# Substitutions in a minibinder against a DUF427 domain-containing protein

The starting design was a 63-residue minibinder that laid two helices against a DUF427 domain-containing protein from an Alphaproteobacteria bacterium. All structures and binding effects described here were computed, and none was measured.

Target sequence: MQAASSAGAAGRSYRRRDKRRGRACGRTFLMKAIWRDEVIAESDRILEVDGYRYFPRESVRMELLQRAPKTQSDLACPHGVQFYDLATDAARSERAAWSYEAPRARMKEVDHWIGFWNDVQVE

Starting binder sequence: DEQLTEEEQEFLEDLIEFIQEMLWMMRMIMEQNVGKMSEEEMRNEMRRRMARMMRRFLRQLAQ

Backbone model:
Amino acid sequence: MQAASSAGAAGRSYRRRDKRRGRACGRTFLMKAIWRDEVIAESDRILEVDGYRYFPRESVRMELLQRAPKTQSDLACPHGVQFYDLATDAARSERAAWSYEAPRARMKEVDHWIGFWNDVQVE
Amino acid sequence: DEQLTEEEQEFLEDLIEFIQEMLWMMRMIMEQNVGKMSEEEMRNEMRRRMARMMRRFLRQLAQ
């Protein structure tokens, strides 16, 4: 779970506003997605939207992701969500990642990017 | 039944889409966390997510 940036008091905290620059933290810092002590994604080009952090597909070990069957709730997504199970030889985490494959305007920036949650740590 | 200006129609369409997104997101959060969070934890998680979604929606309207 990714926490919101702290807003400091009434418009205070400009030095803490590095995170306010939006989703693409570009070359300012590197982020990793880690599952059971394995790095499954690593990029300095992530986007943060609504508190979730998304990785470009090329930065993700996609061979570890298996498309999960769509549920009724997945089919109701306005953005064409596809969930993935994360699997290695040793373990599996169901629906630990997702991607929007037909995003409408408000999610267009992360079209086909990969988000992670559940037991995947993004740091 | 109301005759809406073009601007009013665009706003309502954006608002309806935003509401659909929020409802879907709340459903996802509930489904992914059933049996894993207390009701209070779930409410707090939803509040945090909805606040971020609302803030972004309002910023887009201001443009």

On binder helix 1, E17 and E21 formed salt bridges with target R104 and R106 respectively, W24 lay against target C77, P78, V81 and Y100, and R27, M28 and E31 gathered around target S73. Helix 2 presented R49, R52, M53 and R56 to the target stretch from E48 to Y52. Each step made substitutions in the best binder so far, called the reference.

Step 1. W24->F, R27->E and Q32->R altered helix 1. W24 had hydrogen-bonded to the target's S73 backbone, R27 had touched that serine, and Q32 had met target R95 and W117. Predicted affinity diminished versus the reference. The binder shifted: F24 still lay on target C77 and V81, but the hydrogen bonds from positions 24 and 32 were gone. Phenylalanine lacks the indole NH donor, which may have contributed.

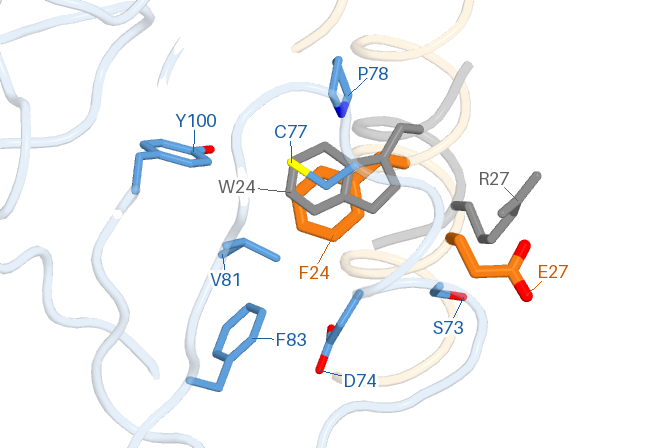
W24->F and R27->E near target S73, C77 and V81, with old side chains gray, new ones orange and target residues blue. Each close-up shows one of several predicted models, with close polar atoms joined by dashes; the text counts only contacts that most of the models share.

Step 2. Q20->A, at a helix 1 position without a steady contact, accompanied W24->F, which removed the indole bonded to target S73. The modelled interface was much less stable. A20 touched target P78 and F24 kept hydrophobic contacts, but the binder moved and both its hydrogen bonds to target S73 disappeared, a plausible cost.

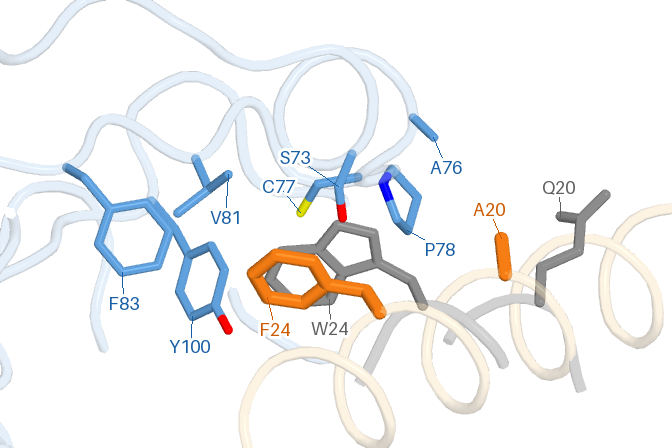
W24->F and Q20->A near target S73, P78, F83 and Y100.

Step 3. E31->N and Q32->K replaced helix 1 residues hydrogen-bonded to target S73 and R95, while E45->Q changed a helix 2 residue that grazed target Y52. Predicted binding deteriorated sharply. The binder could not be placed reliably, so no new contacts were available to explain the loss.

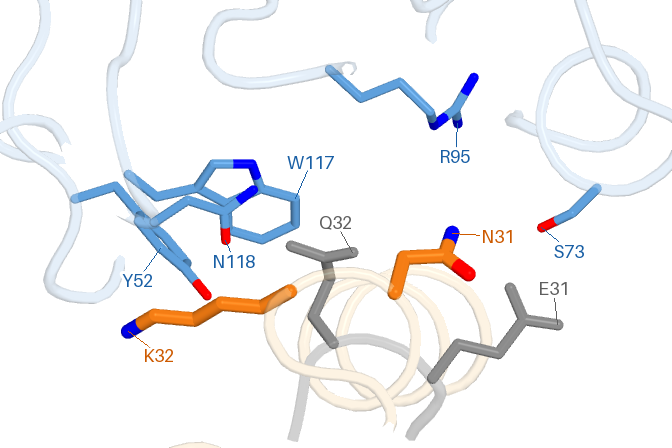
Q32->K and E31->N near target S73, R95 and W117.

Step 4. W24->L, M28->F and R52->W changed the indole beside target Y100, a methionine on target S73 and F83, and an arginine paired with target E48. With these in the binder, computed affinity fell. F28 and W52 retained their predecessors' packing in a shifted pose, but L24 reached only target S73 and C77, suggesting that leucine was too small for this site.

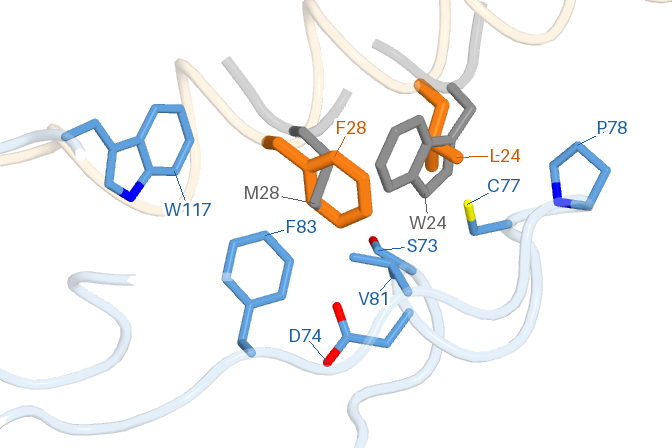
W24->L and M28->F near target S73, D74, C77 and F83.

Step 5. E31->R, R48->P and R49->K came together. E31 had hydrogen-bonded to target S73 and R49 to target D50 and Y52, whereas R48 had no steady partner. The set greatly weakened predicted affinity and left no dependable pose. Proline may have disrupted helix 2, although the charge reversal at position 31 was also suspect.

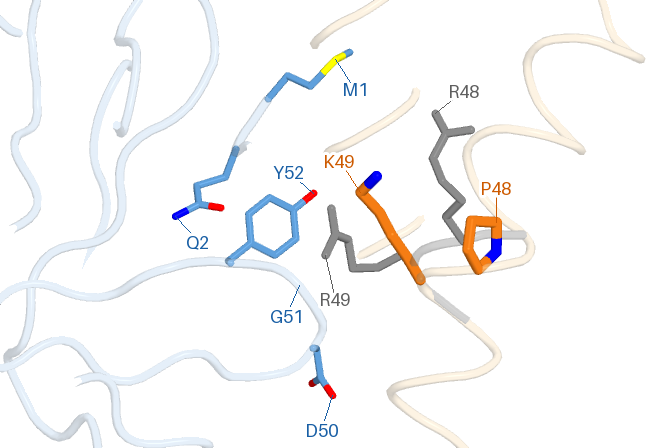
R49->K and R48->P near target D50, G51 and Y52.

Step 6. F18->H and E21->Q replaced two helix 1 residues resting on target R106; E21 also hydrogen-bonded to target H79. The predicted effect on binding was strongly unfavorable, and the binder's placement became uncertain. Losing both a phenyl ring and a negative charge beside the target arginine may have been responsible.

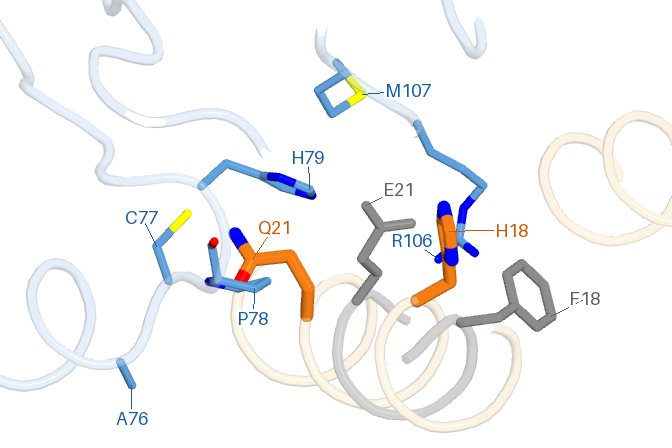
E21->Q and F18->H near target H79 and R106, with the variant laid onto the earlier pose.

Step 7. Q32->M, R52->K and R56->H changed a hydrogen-bond partner of target R95 and the helix 2 arginines paired with target E48 and D50. Expected affinity dropped far below that of the reference. M32 still lay on target R95 and W117, but K52 touched only target G51, and H56 hydrogen-bonded to target E48 while leaving V49 and R106. The binder shifted and E21 lost its salt bridge, so the damage probably spread across both helices.

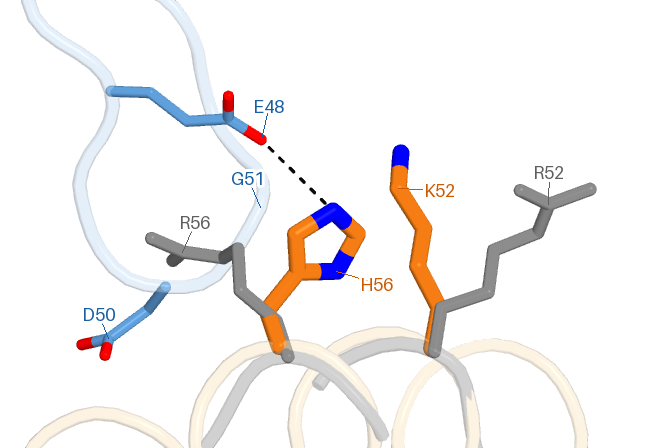
R56->H and R52->K near target E48, D50 and G51, with the old binder laid onto the new pose.

Step 8. M28->I altered the helix 1 contact with target S73 and F83, and F57->I replaced a helix 2 ring that brushed target R106. The interface was predicted to be far less stable. I28 added target W117 to its contacts, while I57 held none steadily. Both new side chains were β-branched, a shape less suited to helices, which perhaps contributed to a shift that broke the bonds from binder R49 and R52 to target D50 and E48.

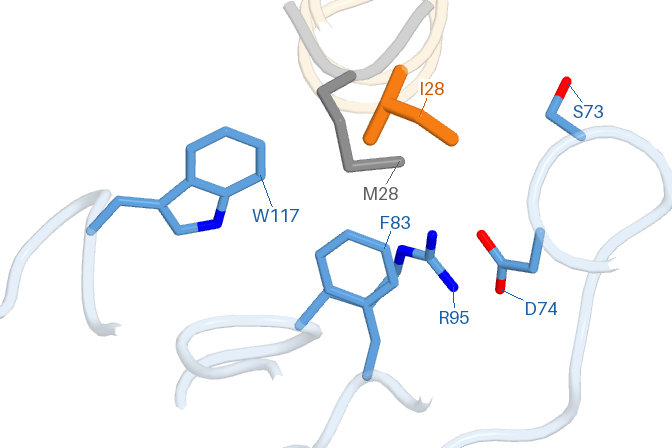
M28->I near target S73, F83 and W117, with the old binder laid onto the new pose.

Step 9. R52->E and R56->Y replaced the arginines salt-bridged to target E48 and D50. Predicted binding persisted about unchanged, and the reference was kept. E52 lay against target D50 and G51, and Y56 preserved the packing on target V49. The two salt bridges thus appeared dispensable in this combination.

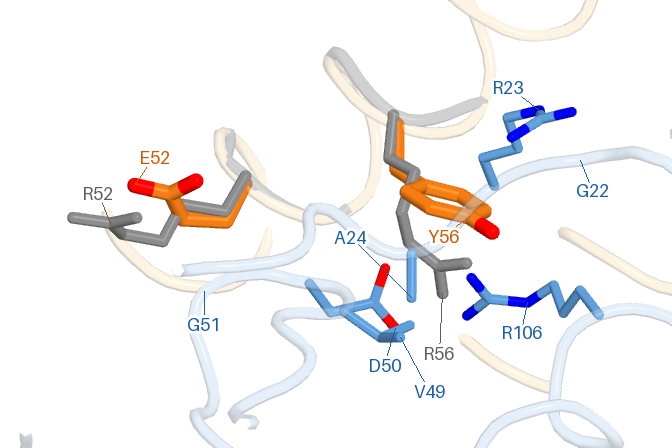
R56->Y and R52->E near target V49, D50 and G51, with the old binder laid onto the new pose.

Step 10. R49->N was paired with R52->E. R49 had hydrogen-bonded to the target's Y52 and D50 backbone, and R52 had paired with target E48. Computed affinity rose, and this variant became the reference. N49 kept the backbone bond, E52 rested on target D50, and binder E45 gained a hydrogen bond to target Y52. A compact amide apparently sufficed at position 49, though neither substitution was tested alone.

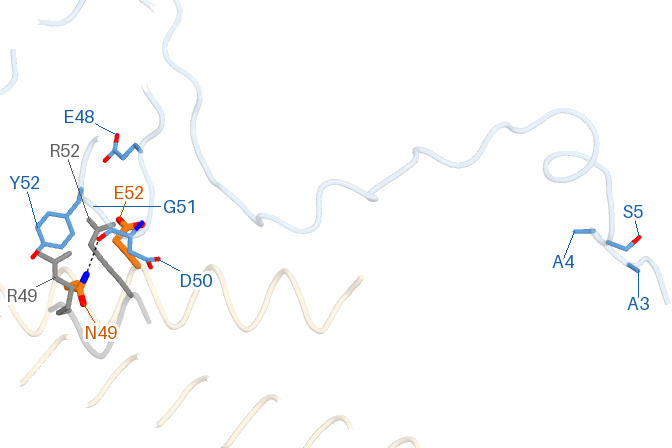
R52->E and R49->N near target E48, D50 and Y52.

Step 11. E45->K and F57->L changed helix 2 residues that now hydrogen-bonded to target Y52 and leaned on target R106, respectively. The pair weakened predicted affinity. Neither new side chain found a steady partner, and the binder shifted, losing a backbone hydrogen bond between its D14 and target R106. Any of these losses could have mattered.

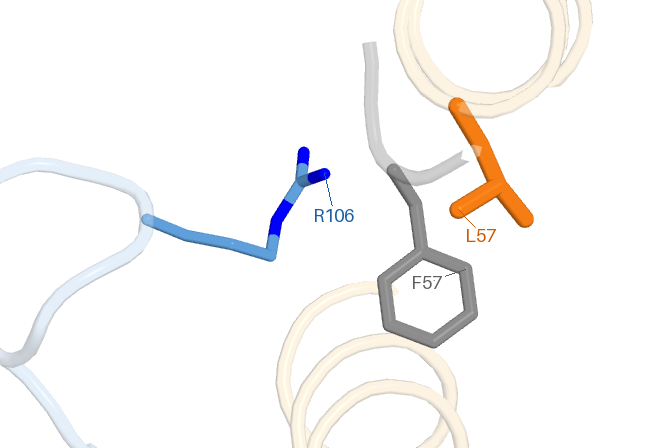
F57->L beside target R106.

Step 12. E45->D shortened the side chain bonded to target Y52, and R59->Y replaced a helix 2 residue that skimmed target R23. The computed verdict on binding was strongly unfavorable. Neither replacement engaged the target, and binder D14 again lost its bond to target R106. Aspartate was probably too short to reach the target tyrosine, but that hardly explained so large a decline.

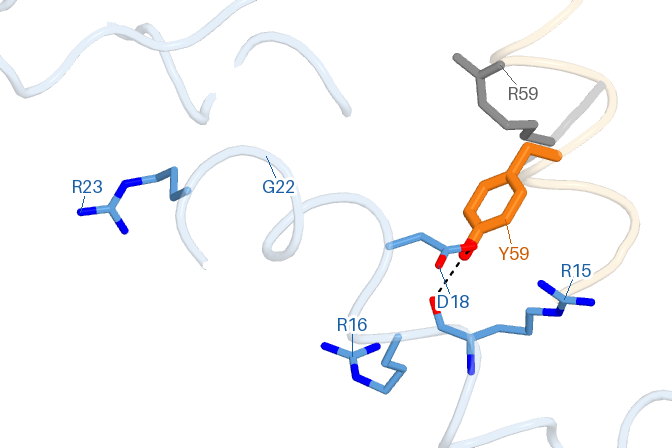
R59->Y near target R16, G22 and R23.

Step 13. Q20->T changed a residue now hydrogen-bonded to target R104, and R56->Q changed one that engaged target G22, V49, D50 and the R106 backbone. Modelled affinity diminished greatly versus the reference. In the shifted pose, T20 had no lasting contact and Q56 made only glancing ones. Glutamine seemingly supplied neither the charge of arginine nor the packing surface of tyrosine.

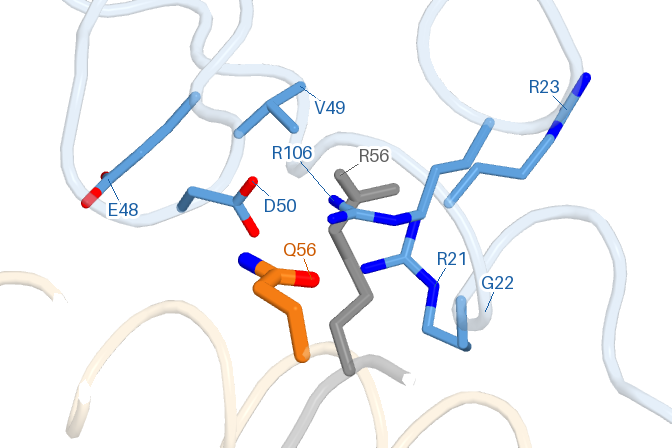
R56->Q near target V49, D50 and R106.

Step 14. E21->H, N49->Q and E52->R spanned both helices. E21 had touched target P78 and H79 and paired with target R106, while N49 and E52 had met target D50. The modelled interface was more stable, and all three were carried forward in a new reference. H21 gave up the salt bridge but hydrogen-bonded to target H79 and Y100 and reached target M107. Q49 kept the backbone bond to target D50 and added packing on target Y52; R52 stayed on that aspartate. The imidazole and the longer amide plausibly helped by combining packing with hydrogen bonding. Binder E45 lost its bond to target Y52, which was evidently not essential.

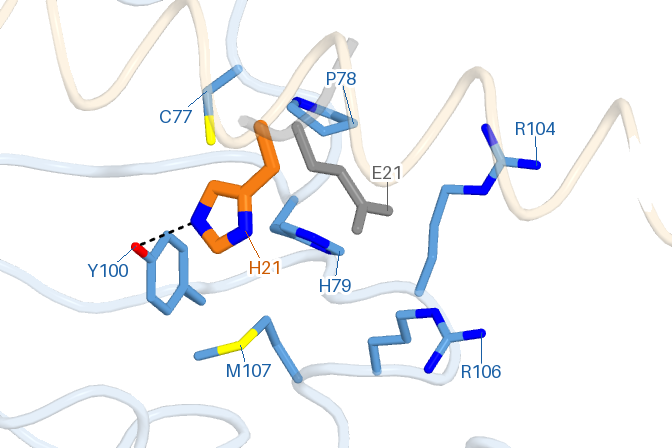
E21->H near target H79, Y100, R106 and M107.

Step 15. R52->N and R56->N shortened two arginines lying on target D50, the second also engaging target V49 and R106. Binding was predicted to deteriorate. N52 scarcely reached target G51, and N56 settled on target D50 and G51 without the former salt bridge or backbone bond. Like histidine and glutamine before it, N56 failed to pack against target V49, a possible shared weakness.

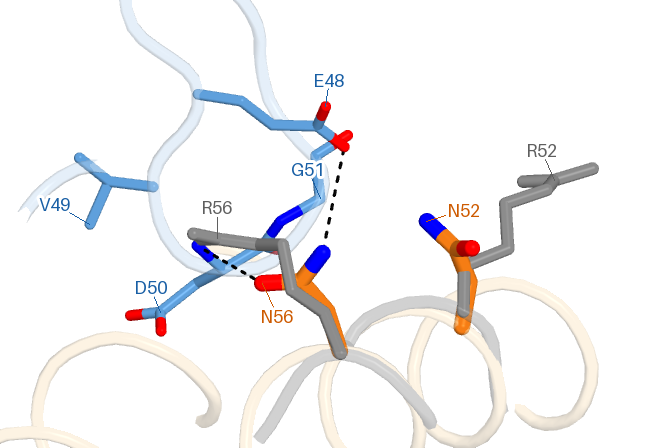
R56->N and R52->N near target V49, D50 and G51, with the old binder laid onto the new pose.

Step 16. R27->D replaced a helix 1 residue hydrogen-bonded to target S73, while A51->D and M54->V changed helix 2 positions with no steady partner. Computed affinity held about level, and the reference stayed. None of the new residues maintained a target contact, implying that the R27 bond contributed little.

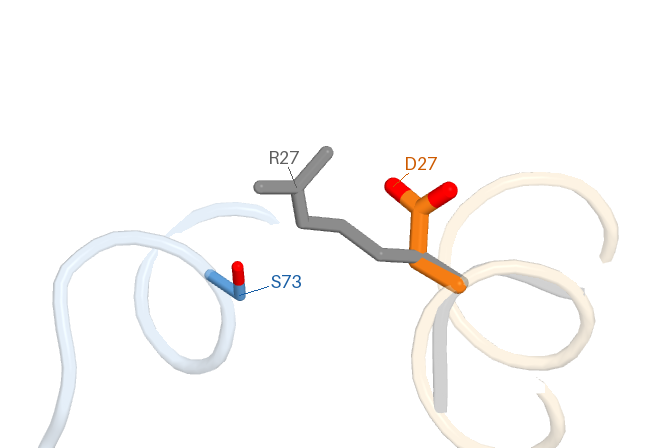
R27->D beside target S73.

Step 17. E17->D, E31->K and Q49->E altered a salt bridge to target R104 and hydrogen bonds to target S73 and the D50 backbone, respectively. They severely weakened predicted affinity, and no trustworthy pose emerged. Glutamate at position 49 would lack the amide donor and bring negative charge near target D50, but either accompanying substitution could also have caused the loss.

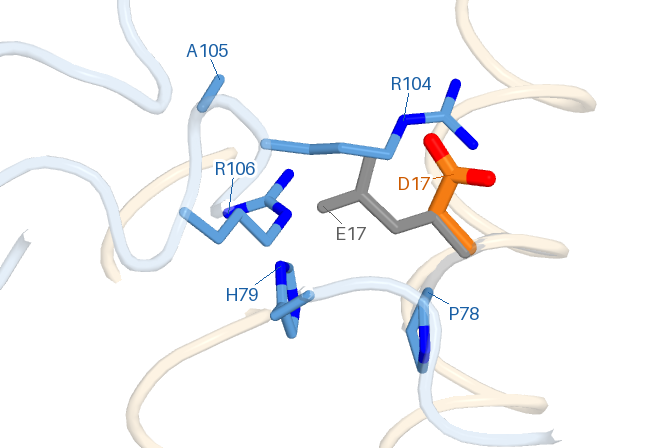
E17->D near target P78, H79 and R104, with the variant laid onto the earlier pose.

Step 18. Q32->R changed the residue on target W117 and the R95 backbone, and R48->E reversed a helix 2 charge with no steady target partner. The predicted effect on binding was roughly neutral, so the reference was retained. In a shifted pose, R32 stayed on target W117 and hydrogen-bonded to target N118, apparently trading one polar contact for another.

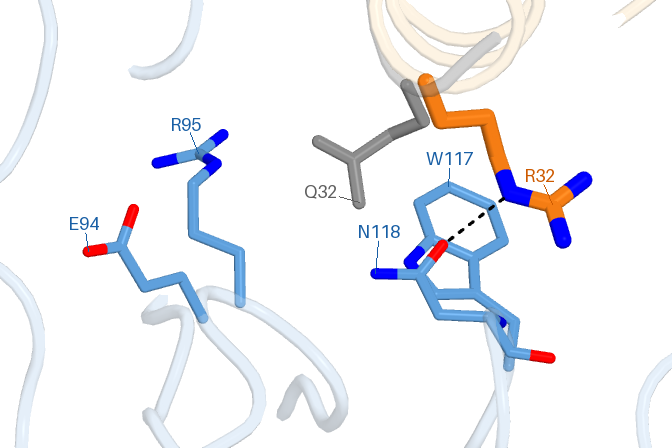
Q32->R near target R95, W117 and N118.

The best design was the one from step 14, with far better predicted binding than the start and a confidently modelled interface. Because position 52 had returned to arginine, its net substitutions were only E21->H and R49->Q.

Final binder sequence: DEQLTEEEQEFLEDLIEFIQHMLWMMRMIMEQNVGKMSEEEMRNEMRRQMARMMRRFLRQLAQ

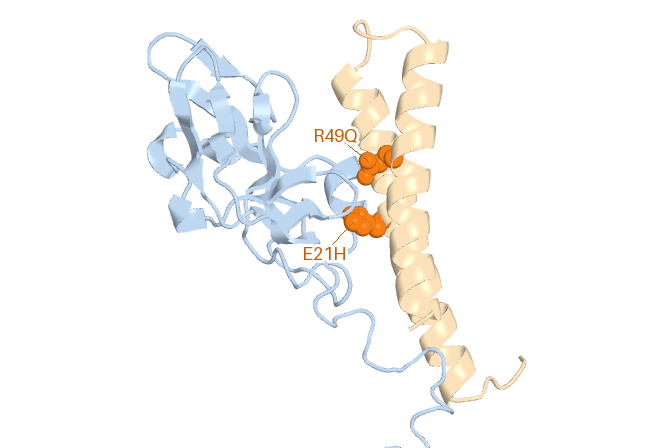
The final complex, with the target pale blue, the binder pale orange and the side chains that differ from the start as orange spheres.

On binder helix 1, the predictions favored rings that could both pack and hydrogen-bond: tryptophan at 24, against target C77, V81, F83, Y100 and the S73 backbone, and histidine at 21, beside target H79 and Y100. Around them, the best design kept E17 on target R104, M28 on target F83 and E31 on target S73. On helix 2, they favored a neutral amide at 49 for the target's D50 backbone, arginine or possibly tyrosine at 56 to reach target V49, and phenylalanine at 57 against target R106. Binder positions 27, 32 and 52 tolerated some changes of charge.

The predictions disfavored smaller side chains at binder positions 24 and 56, aliphatic ones at 57, proline within helix 2, and every variant that replaced E31 or E45. Since substitutions always came in groups, each of these preferences remained an inference.